# A minibinder against a SnoaL-like domain

The target was a SnoaL-like domain-containing protein from leotiomyceta: MHITALAASALALLATTVTASPWPPSTYRNTAASKSSPAGGAPYCPPRRATVAEQRAIFAEFVQKFLVEQNATRALLDHVSEDYIQHNPFFPSGRQVVLDAFASFPVGATNATILNQAFDANRGFVHYRQDTAGAAEPSAIVDLYRFEGTCIMEHWDVIQERPANATNPLAMF

The starting design was a 63-residue minibinder: NKLNREDLEKMIKAFKKLKKYLKKDGQDSPESIARLAEFFMRQFEQFGMGGEDTEEMLRAELE

The site on the target included a loop carrying Phe90, Phe91 and Pro92, a helical stretch from Gln96 to Ser104, and a loop with Phe105, Pro106 and Ala109. Strand residues Gln130 and Thr132 led into another loop at Gly134 and Ala135.

All structures and effects described here came from computation rather than experiment. Each mutant was built on the working design, the best one up to that point, and compared with it.

## The amino terminus and the first two helices

The first mutant carried N1P, L3Y, K17H and L18Y, and its predicted interaction was weaker than that of the starting design. Neither sequence could be placed reliably on the target, so contacts offered no explanation. The starting design was kept.

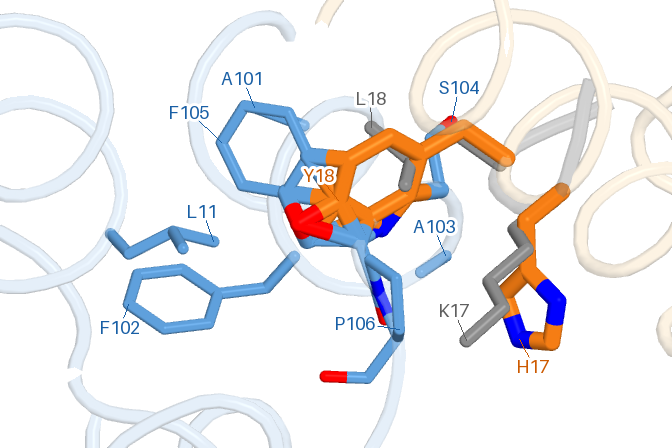
L18Y and K17H near target Ala101, Ser104 and Phe105, with the old binder laid onto the new pose, old side chains gray, new ones orange and target residues blue. These views use one predicted model apiece and draw its polar contacts as dashes; the description keeps to bonds found in a majority of the models.

With N1V and R42K, the binder was predicted to bind more readily, and this mutant became the working design. A well-defined pose appeared, in which Val1 rested against the target's Ala133, a nonpolar pairing suited to valine. Lys42 had no steady partner, but the two replacements came together and neither could be credited alone.

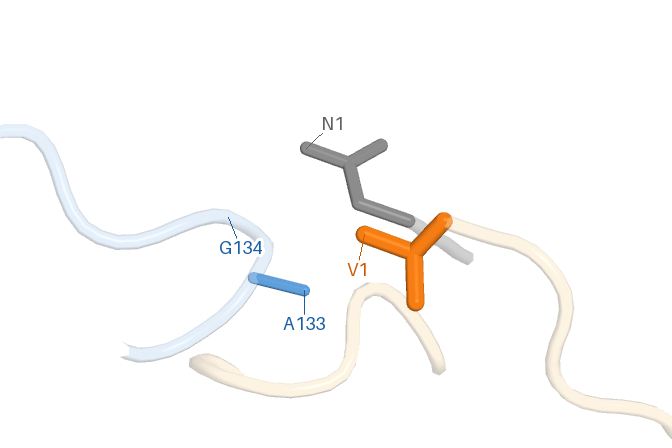
N1V beside target Ala133 and Gly134.

Following D7A, K10H, L22V and F47Y, the modelled complex showed severely impaired binding, and the mutant was discarded. Asp7 and Lys10 had only grazed the target near Ser104, whereas Leu22 had leaned on its Pro92 and Phe47 on its Pro106, Ala109 and Thr132. The mutant had no reliable pose. Shortening one hydrophobic contact and adding a hydroxyl to another may have been the costlier changes.

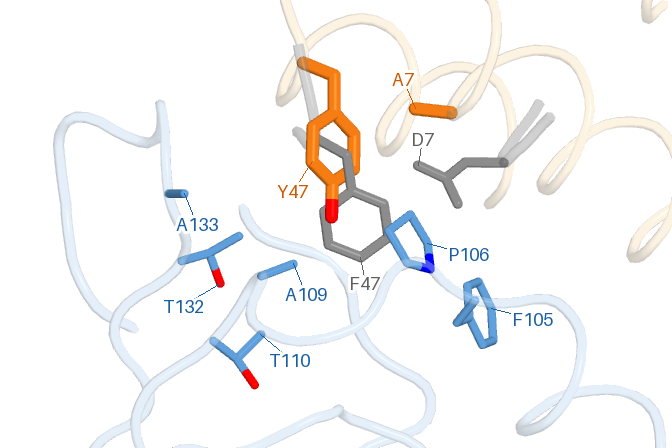
F47Y and D7A with target Phe105, Pro106, Ala109 and Thr132.

Together, L18I, L22M, Q27L and R35L were favorable for predicted binding and were carried forward. Ile18 kept leucine's contacts with the target's Phe91 and Val97 and also reached its Ala101. Met22 still lay against the target's Pro92, which Leu27 only brushed, as glutamine had. Leu35 took over from arginine on the target's Phe90, and the binder's Glu38 newly touched target Ile3. A more hydrophobic binder face plausibly suited these nonpolar partners.

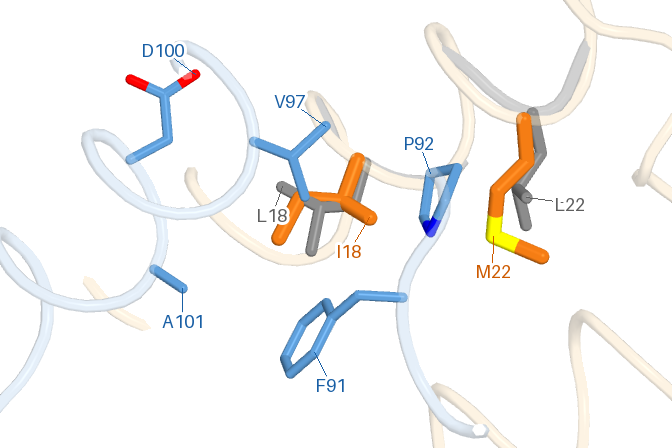
L18I and L22M with target Phe91, Pro92, Val97 and Ala101.

## Helix 2, from the aromatic patch to Gly134

The combination M11G, D25S, L36A and F39H sharply lowered predicted affinity and was dropped. Met11 had covered the target's Ser104 and Phe105, and Leu36 its Phe91. Phe39 had met the target's Phe90, Phe91 and Phe105, along with Ala10 and Leu11, while Asp25 had no lasting contact. No dependable pose remained, probably because glycine and alanine removed nonpolar bulk and histidine brought polarity into an aromatic cluster.

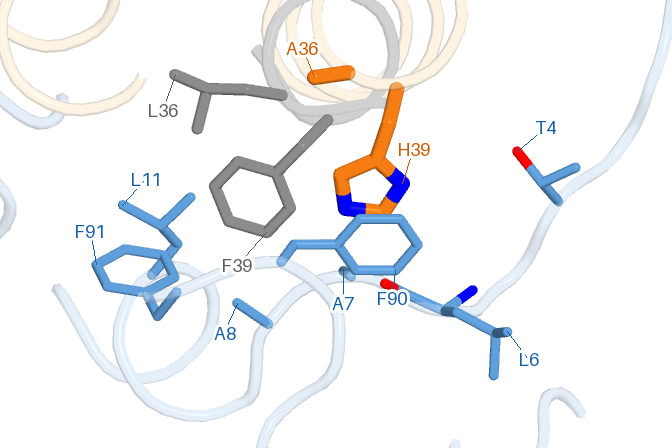
F39H and L36A with target Leu11, Phe90 and Phe91.

The modelled interaction of the Q43K, Q46E mutant gained strength, making it the new working design. Lys43 kept glutamine's contact with the target's Phe105 but not with its Leu11, and the binder's Glu38 left target Ile3. Gln46 had lain against the target's Thr132, whereas Glu46 made a backbone-to-backbone hydrogen bond with its Gly134. Since that bond does not use the side chain, any benefit may have come from a shift in how the helix sat.

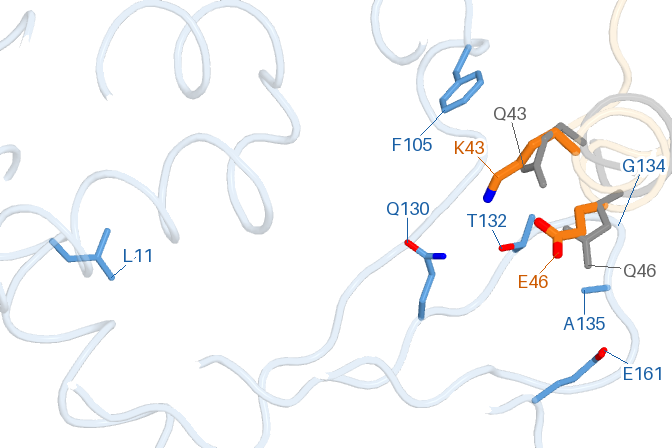
Q46E and Q43K with target Phe105, Thr132, Gly134 and Ala135.

## The face toward Val97 and Asp100

Carrying K17H, I18V, Y21S and L35I, the binder was expected to bind far less readily, so the working design stood. Ile18 had nestled among the target's Phe91, Val97 and Ala101. Tyr21 had spanned its Gln96, Val97 and Asp100 and hydrogen-bonded to the aspartate, which Lys17 just reached. Leu35 had sat on the target's Phe90. The mutant could not be placed with confidence, perhaps because valine and serine were too short to meet the target helix.

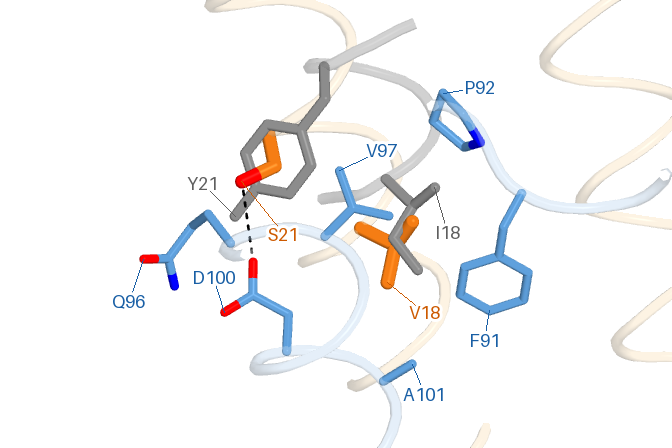
I18V and Y21S with target Gln96, Val97, Asp100 and Ala101.

## The margins of the interface

Following V1Q and T54V, the complex showed impaired binding in the model, and neither replacement was kept. Val1 had by then settled against the target's Ala109, whereas Gln1 only skimmed its Gly108 and Ala133. Position 54, in helix 3, had no steady contact in either form. The loss came despite a new salt bridge from the binder's Lys17 to the target's Asp100, and its cause was uncertain.

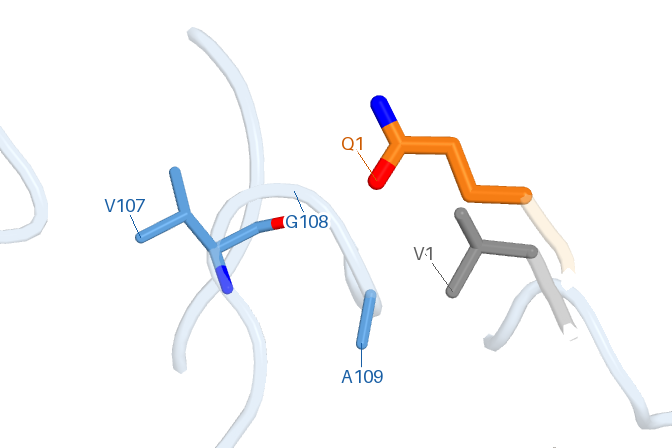
V1Q near target Val107, Gly108 and Ala109, with the old binder laid onto the new pose.

The set F44L, M49L, G50A and M57E was predicted to be favorable for binding and entered the working design. These positions lay in helix 2, the following loop and helix 3, and none held a steady target contact before or after. The contacts therefore did not explain the gain, though an effect on the binder's own fold was possible.

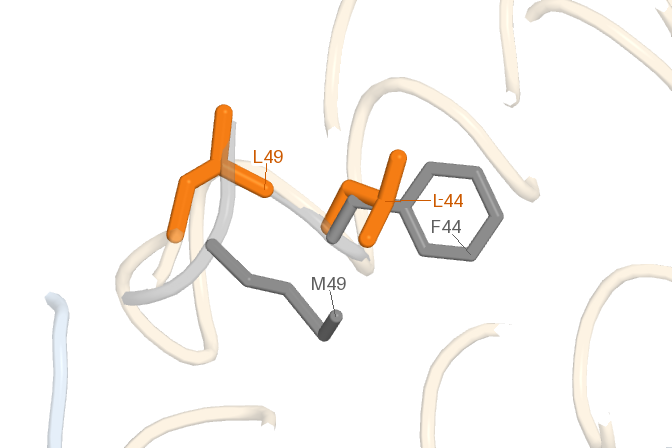
F44L and M49L, with no target residue close enough to be drawn.

## The central side chains of helices 1 and 2

Y21A, F39R, K43Y and E46L together greatly lowered computed affinity and were set aside. The mutant had no well-defined pose. Alanine removed the Tyr21 ring from the target's Gln96, Val97 and Asp100, and arginine put a charge where Phe39 had met its Phe90, Phe91 and Phe105, a likely mismatch. Lys43 had touched the target's Phe105. Glu46 had made backbone hydrogen bonds to its Gly134 and Ala135 while lying near its like-charged Glu161, and removing that charge did not rescue the mutant.

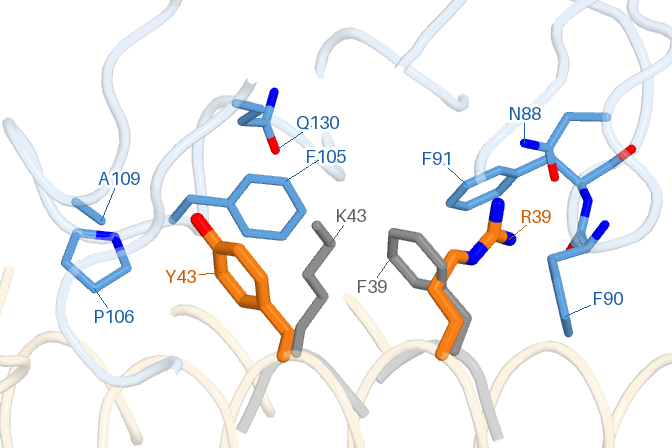
F39R and K43Y with target Phe90, Phe91 and Phe105, the mutant laid onto the earlier design's pose.

The predicted interaction of the K10R, Y21F, L36M, F47S mutant was much weaker, and the working design was retained. Lys10 had rested on the target's Ser104 and Leu36 on its Phe91, and both replacements were conservative. Phe21 lacked the hydroxyl for bonding to the target's Asp100. The most drastic change was Ser47, far too small to cover the target's Phe105, Pro106, Ala109 and Thr132 as phenylalanine had. It was a likely suspect, but there was no reliable pose to inspect.

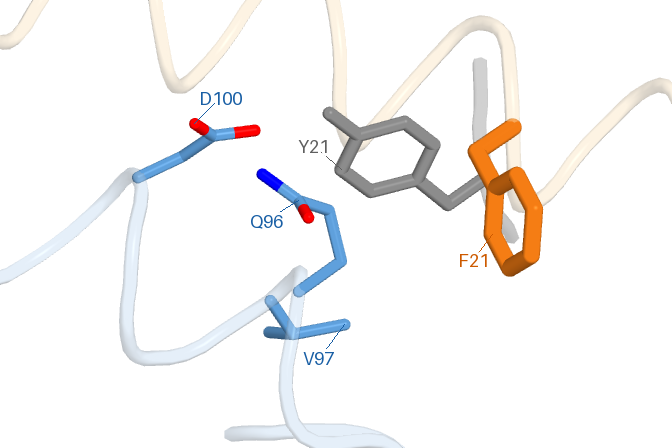
Y21F with target Gln96, Val97 and Asp100, the mutant laid onto the earlier design's pose.

With M11H, I18L and Y21N, the binder was predicted to bind much less readily, and the mutant was rejected. Met11 had contacted the target's Ser104, Ile18 its Val97 and Ala101, and Tyr21 its helix around Asp100. No clear pose survived. Leu18 had been compatible with a pose earlier, so suspicion fell more on the polar newcomers at 11 and 21.

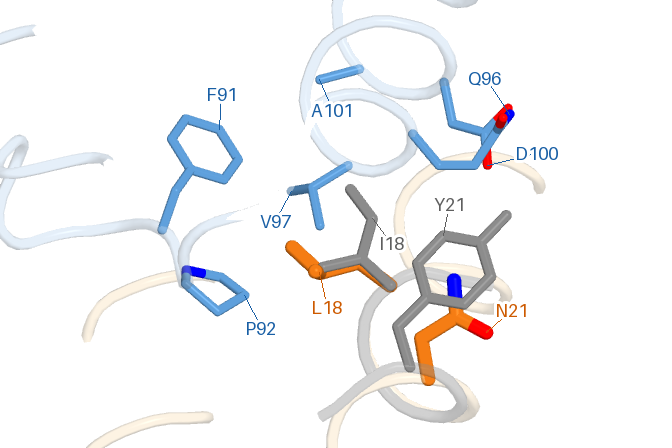
I18L and Y21N with target Val97, Asp100 and Ala101, the mutant laid onto the earlier design's pose.

## Around Pro106 and Ala109

Following L3V, E45P and F47Y, the modelled complex showed impaired binding, so these were not adopted. Val3 lost leucine's contact with the target's Pro106. Tyr47 kept the target's Phe105, Pro106 and Ala109 but lost its Thr132. Pro45 grazed the target's Gly134 as glutamate had, yet the neighboring Glu46 lost its backbone bond to target Ala135. Proline, which lacks an amide hydrogen, may have distorted helix 2.

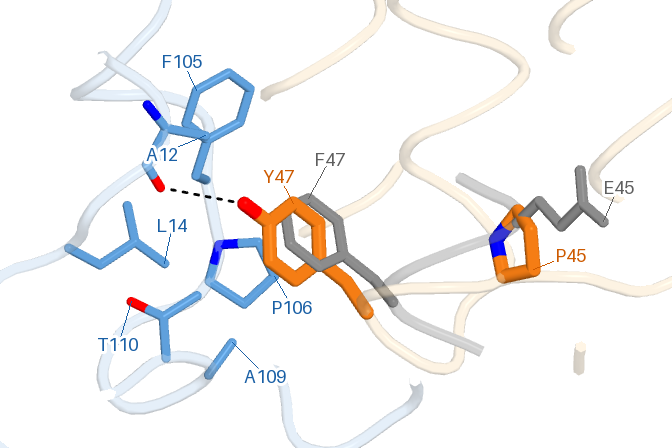
F47Y and E45P with target Phe105, Pro106 and Ala109, the old binder laid onto the new pose.

V1L with K43V was strongly unfavorable for predicted binding and was abandoned. Leu1 pressed on the target's Pro106 and Ala109, where valine had made only glancing contacts, and Val43 still met its Phe105. The binder's Ile18, Glu38 and Phe39 gained contacts with target Pro92, Leu6 and Ala10, respectively. However, Asp7 left the target's Pro106, Lys42 lost a salt bridge to its Glu161, and Glu46 lost the backbone bond to its Gly134. The extra packing apparently could not offset those losses.

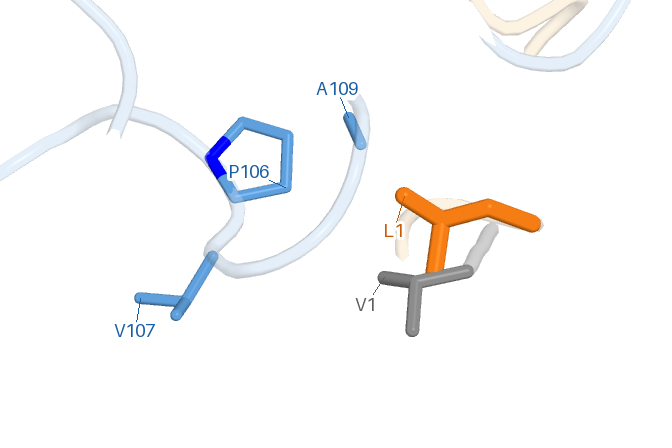
V1L with target Pro106, Val107 and Ala109, the old binder laid onto the new pose.

V1N, L3Q and L8A raised predicted affinity and gave the next working design. Asn1, the starting residue, gave up valine's light touch on the target's Pro106, Val107 and Ala133, and Gln3 gave up leucine's contact with that proline. Position 8 had no steady partner either way, and Glu46 lost its bond to the target's Ala135. These losses did not explain the gain, but they suggested that a hydrophobic amino terminus was dispensable in this design.

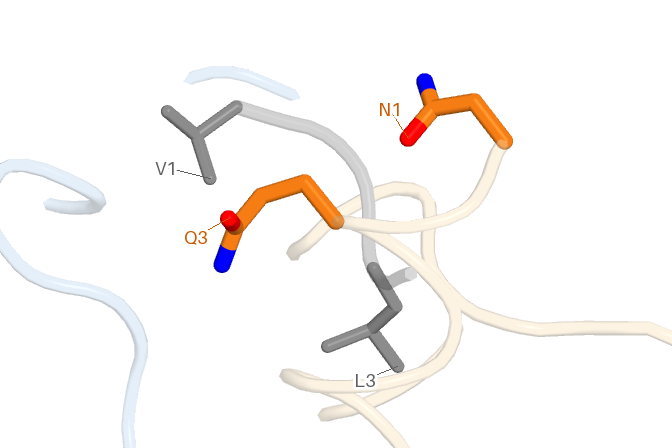
V1N and L3Q, with the old binder laid onto the new pose and no target residue close enough to be drawn.

## The main face and its rim

The computed interaction of the M22L, F40D, K43Y, E46D mutant lost much of its strength, and the working design stayed. Met22 had contacted the target's Pro92, Lys43 had grazed its Phe105 and Gln130, and Glu46 had bonded to the backbone of its Gly134. Phe40 had only brushed the target's Phe91, Ala101 and Ser104, but aspartate there may have placed a charge in nonpolar surroundings. With no trustworthy pose, this remained an inference.

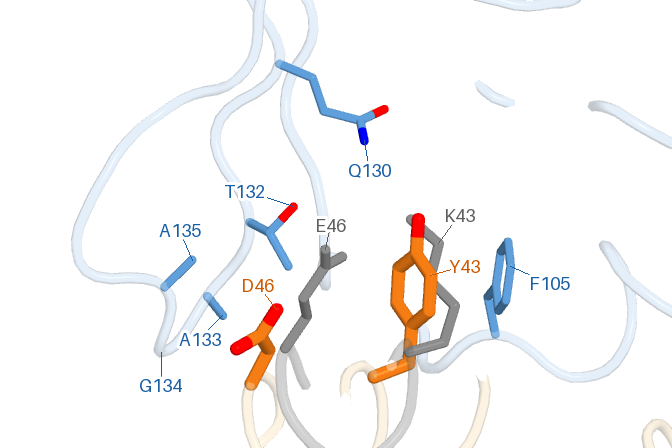
E46D and K43Y with target Phe105, Gln130, Thr132 and Gly134.

With K10Q, Y21L and L35K, the binder was predicted to bind about as before, and the working design was left unchanged. Gln10 brushed the target's Ser104 as lysine had, and Lys35 still lay on its Phe90, presumably through its aliphatic stem. Leu21 kept the target's Gln96 but lost tyrosine's packing and hydrogen bond with its Asp100, which the binder's Ile18 now touched. That hydrogen bond thus appeared dispensable, a caution against blaming it for earlier losses.

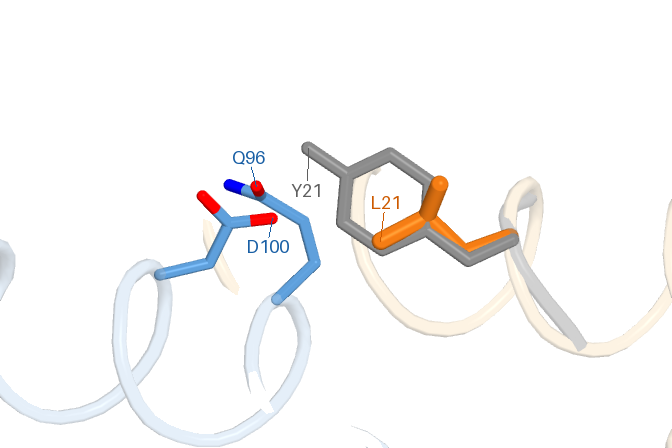
Y21L with target Gln96 and Asp100, the old binder laid onto the new pose.

## What the target wanted

The best design was the one completed by V1N, L3Q and L8A, with a confidently modelled interface and far better predicted binding than the start: NKQNREDAEKMIKAFKKIKKYMKKDGLDSPESIALLAEFFMKKLEEFGLAGEDTEEELRAELE

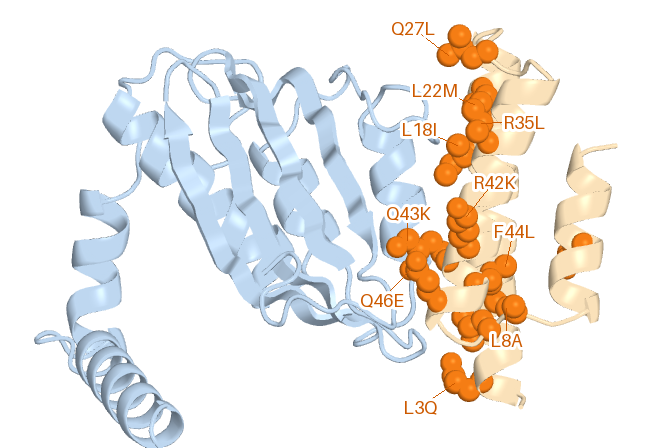
The whole final complex, with the target pale blue, the binder pale orange and side chains that differ from the start as orange spheres.

The predictions favored a hydrophobic binder face built around Phe39, on the target's Phe90, Phe91 and Phe105, and Phe47, on its Phe105, Pro106, Ala109 and Thr132. Sizeable nonpolar side chains supported them: Met11 on the target's Ser104 and Phe105, Ile18 on its Val97 and Ala101, Met22 on its Pro92, and Leu36 on its Phe91.

The rim appeared more forgiving. Position 21 took tyrosine or leucine, and position 35 leucine or lysine. The binder's Lys17 formed a salt bridge with the target's Asp100, Glu46 bonded to the backbone of its Gly134, and the amino terminus could be polar.

The predictions disfavored mutants with small, polar or charged residues in the hydrophobic center, a charge at position 40, or proline at 45. Because every mutant combined several replacements, these preferences were patterns rather than isolated effects.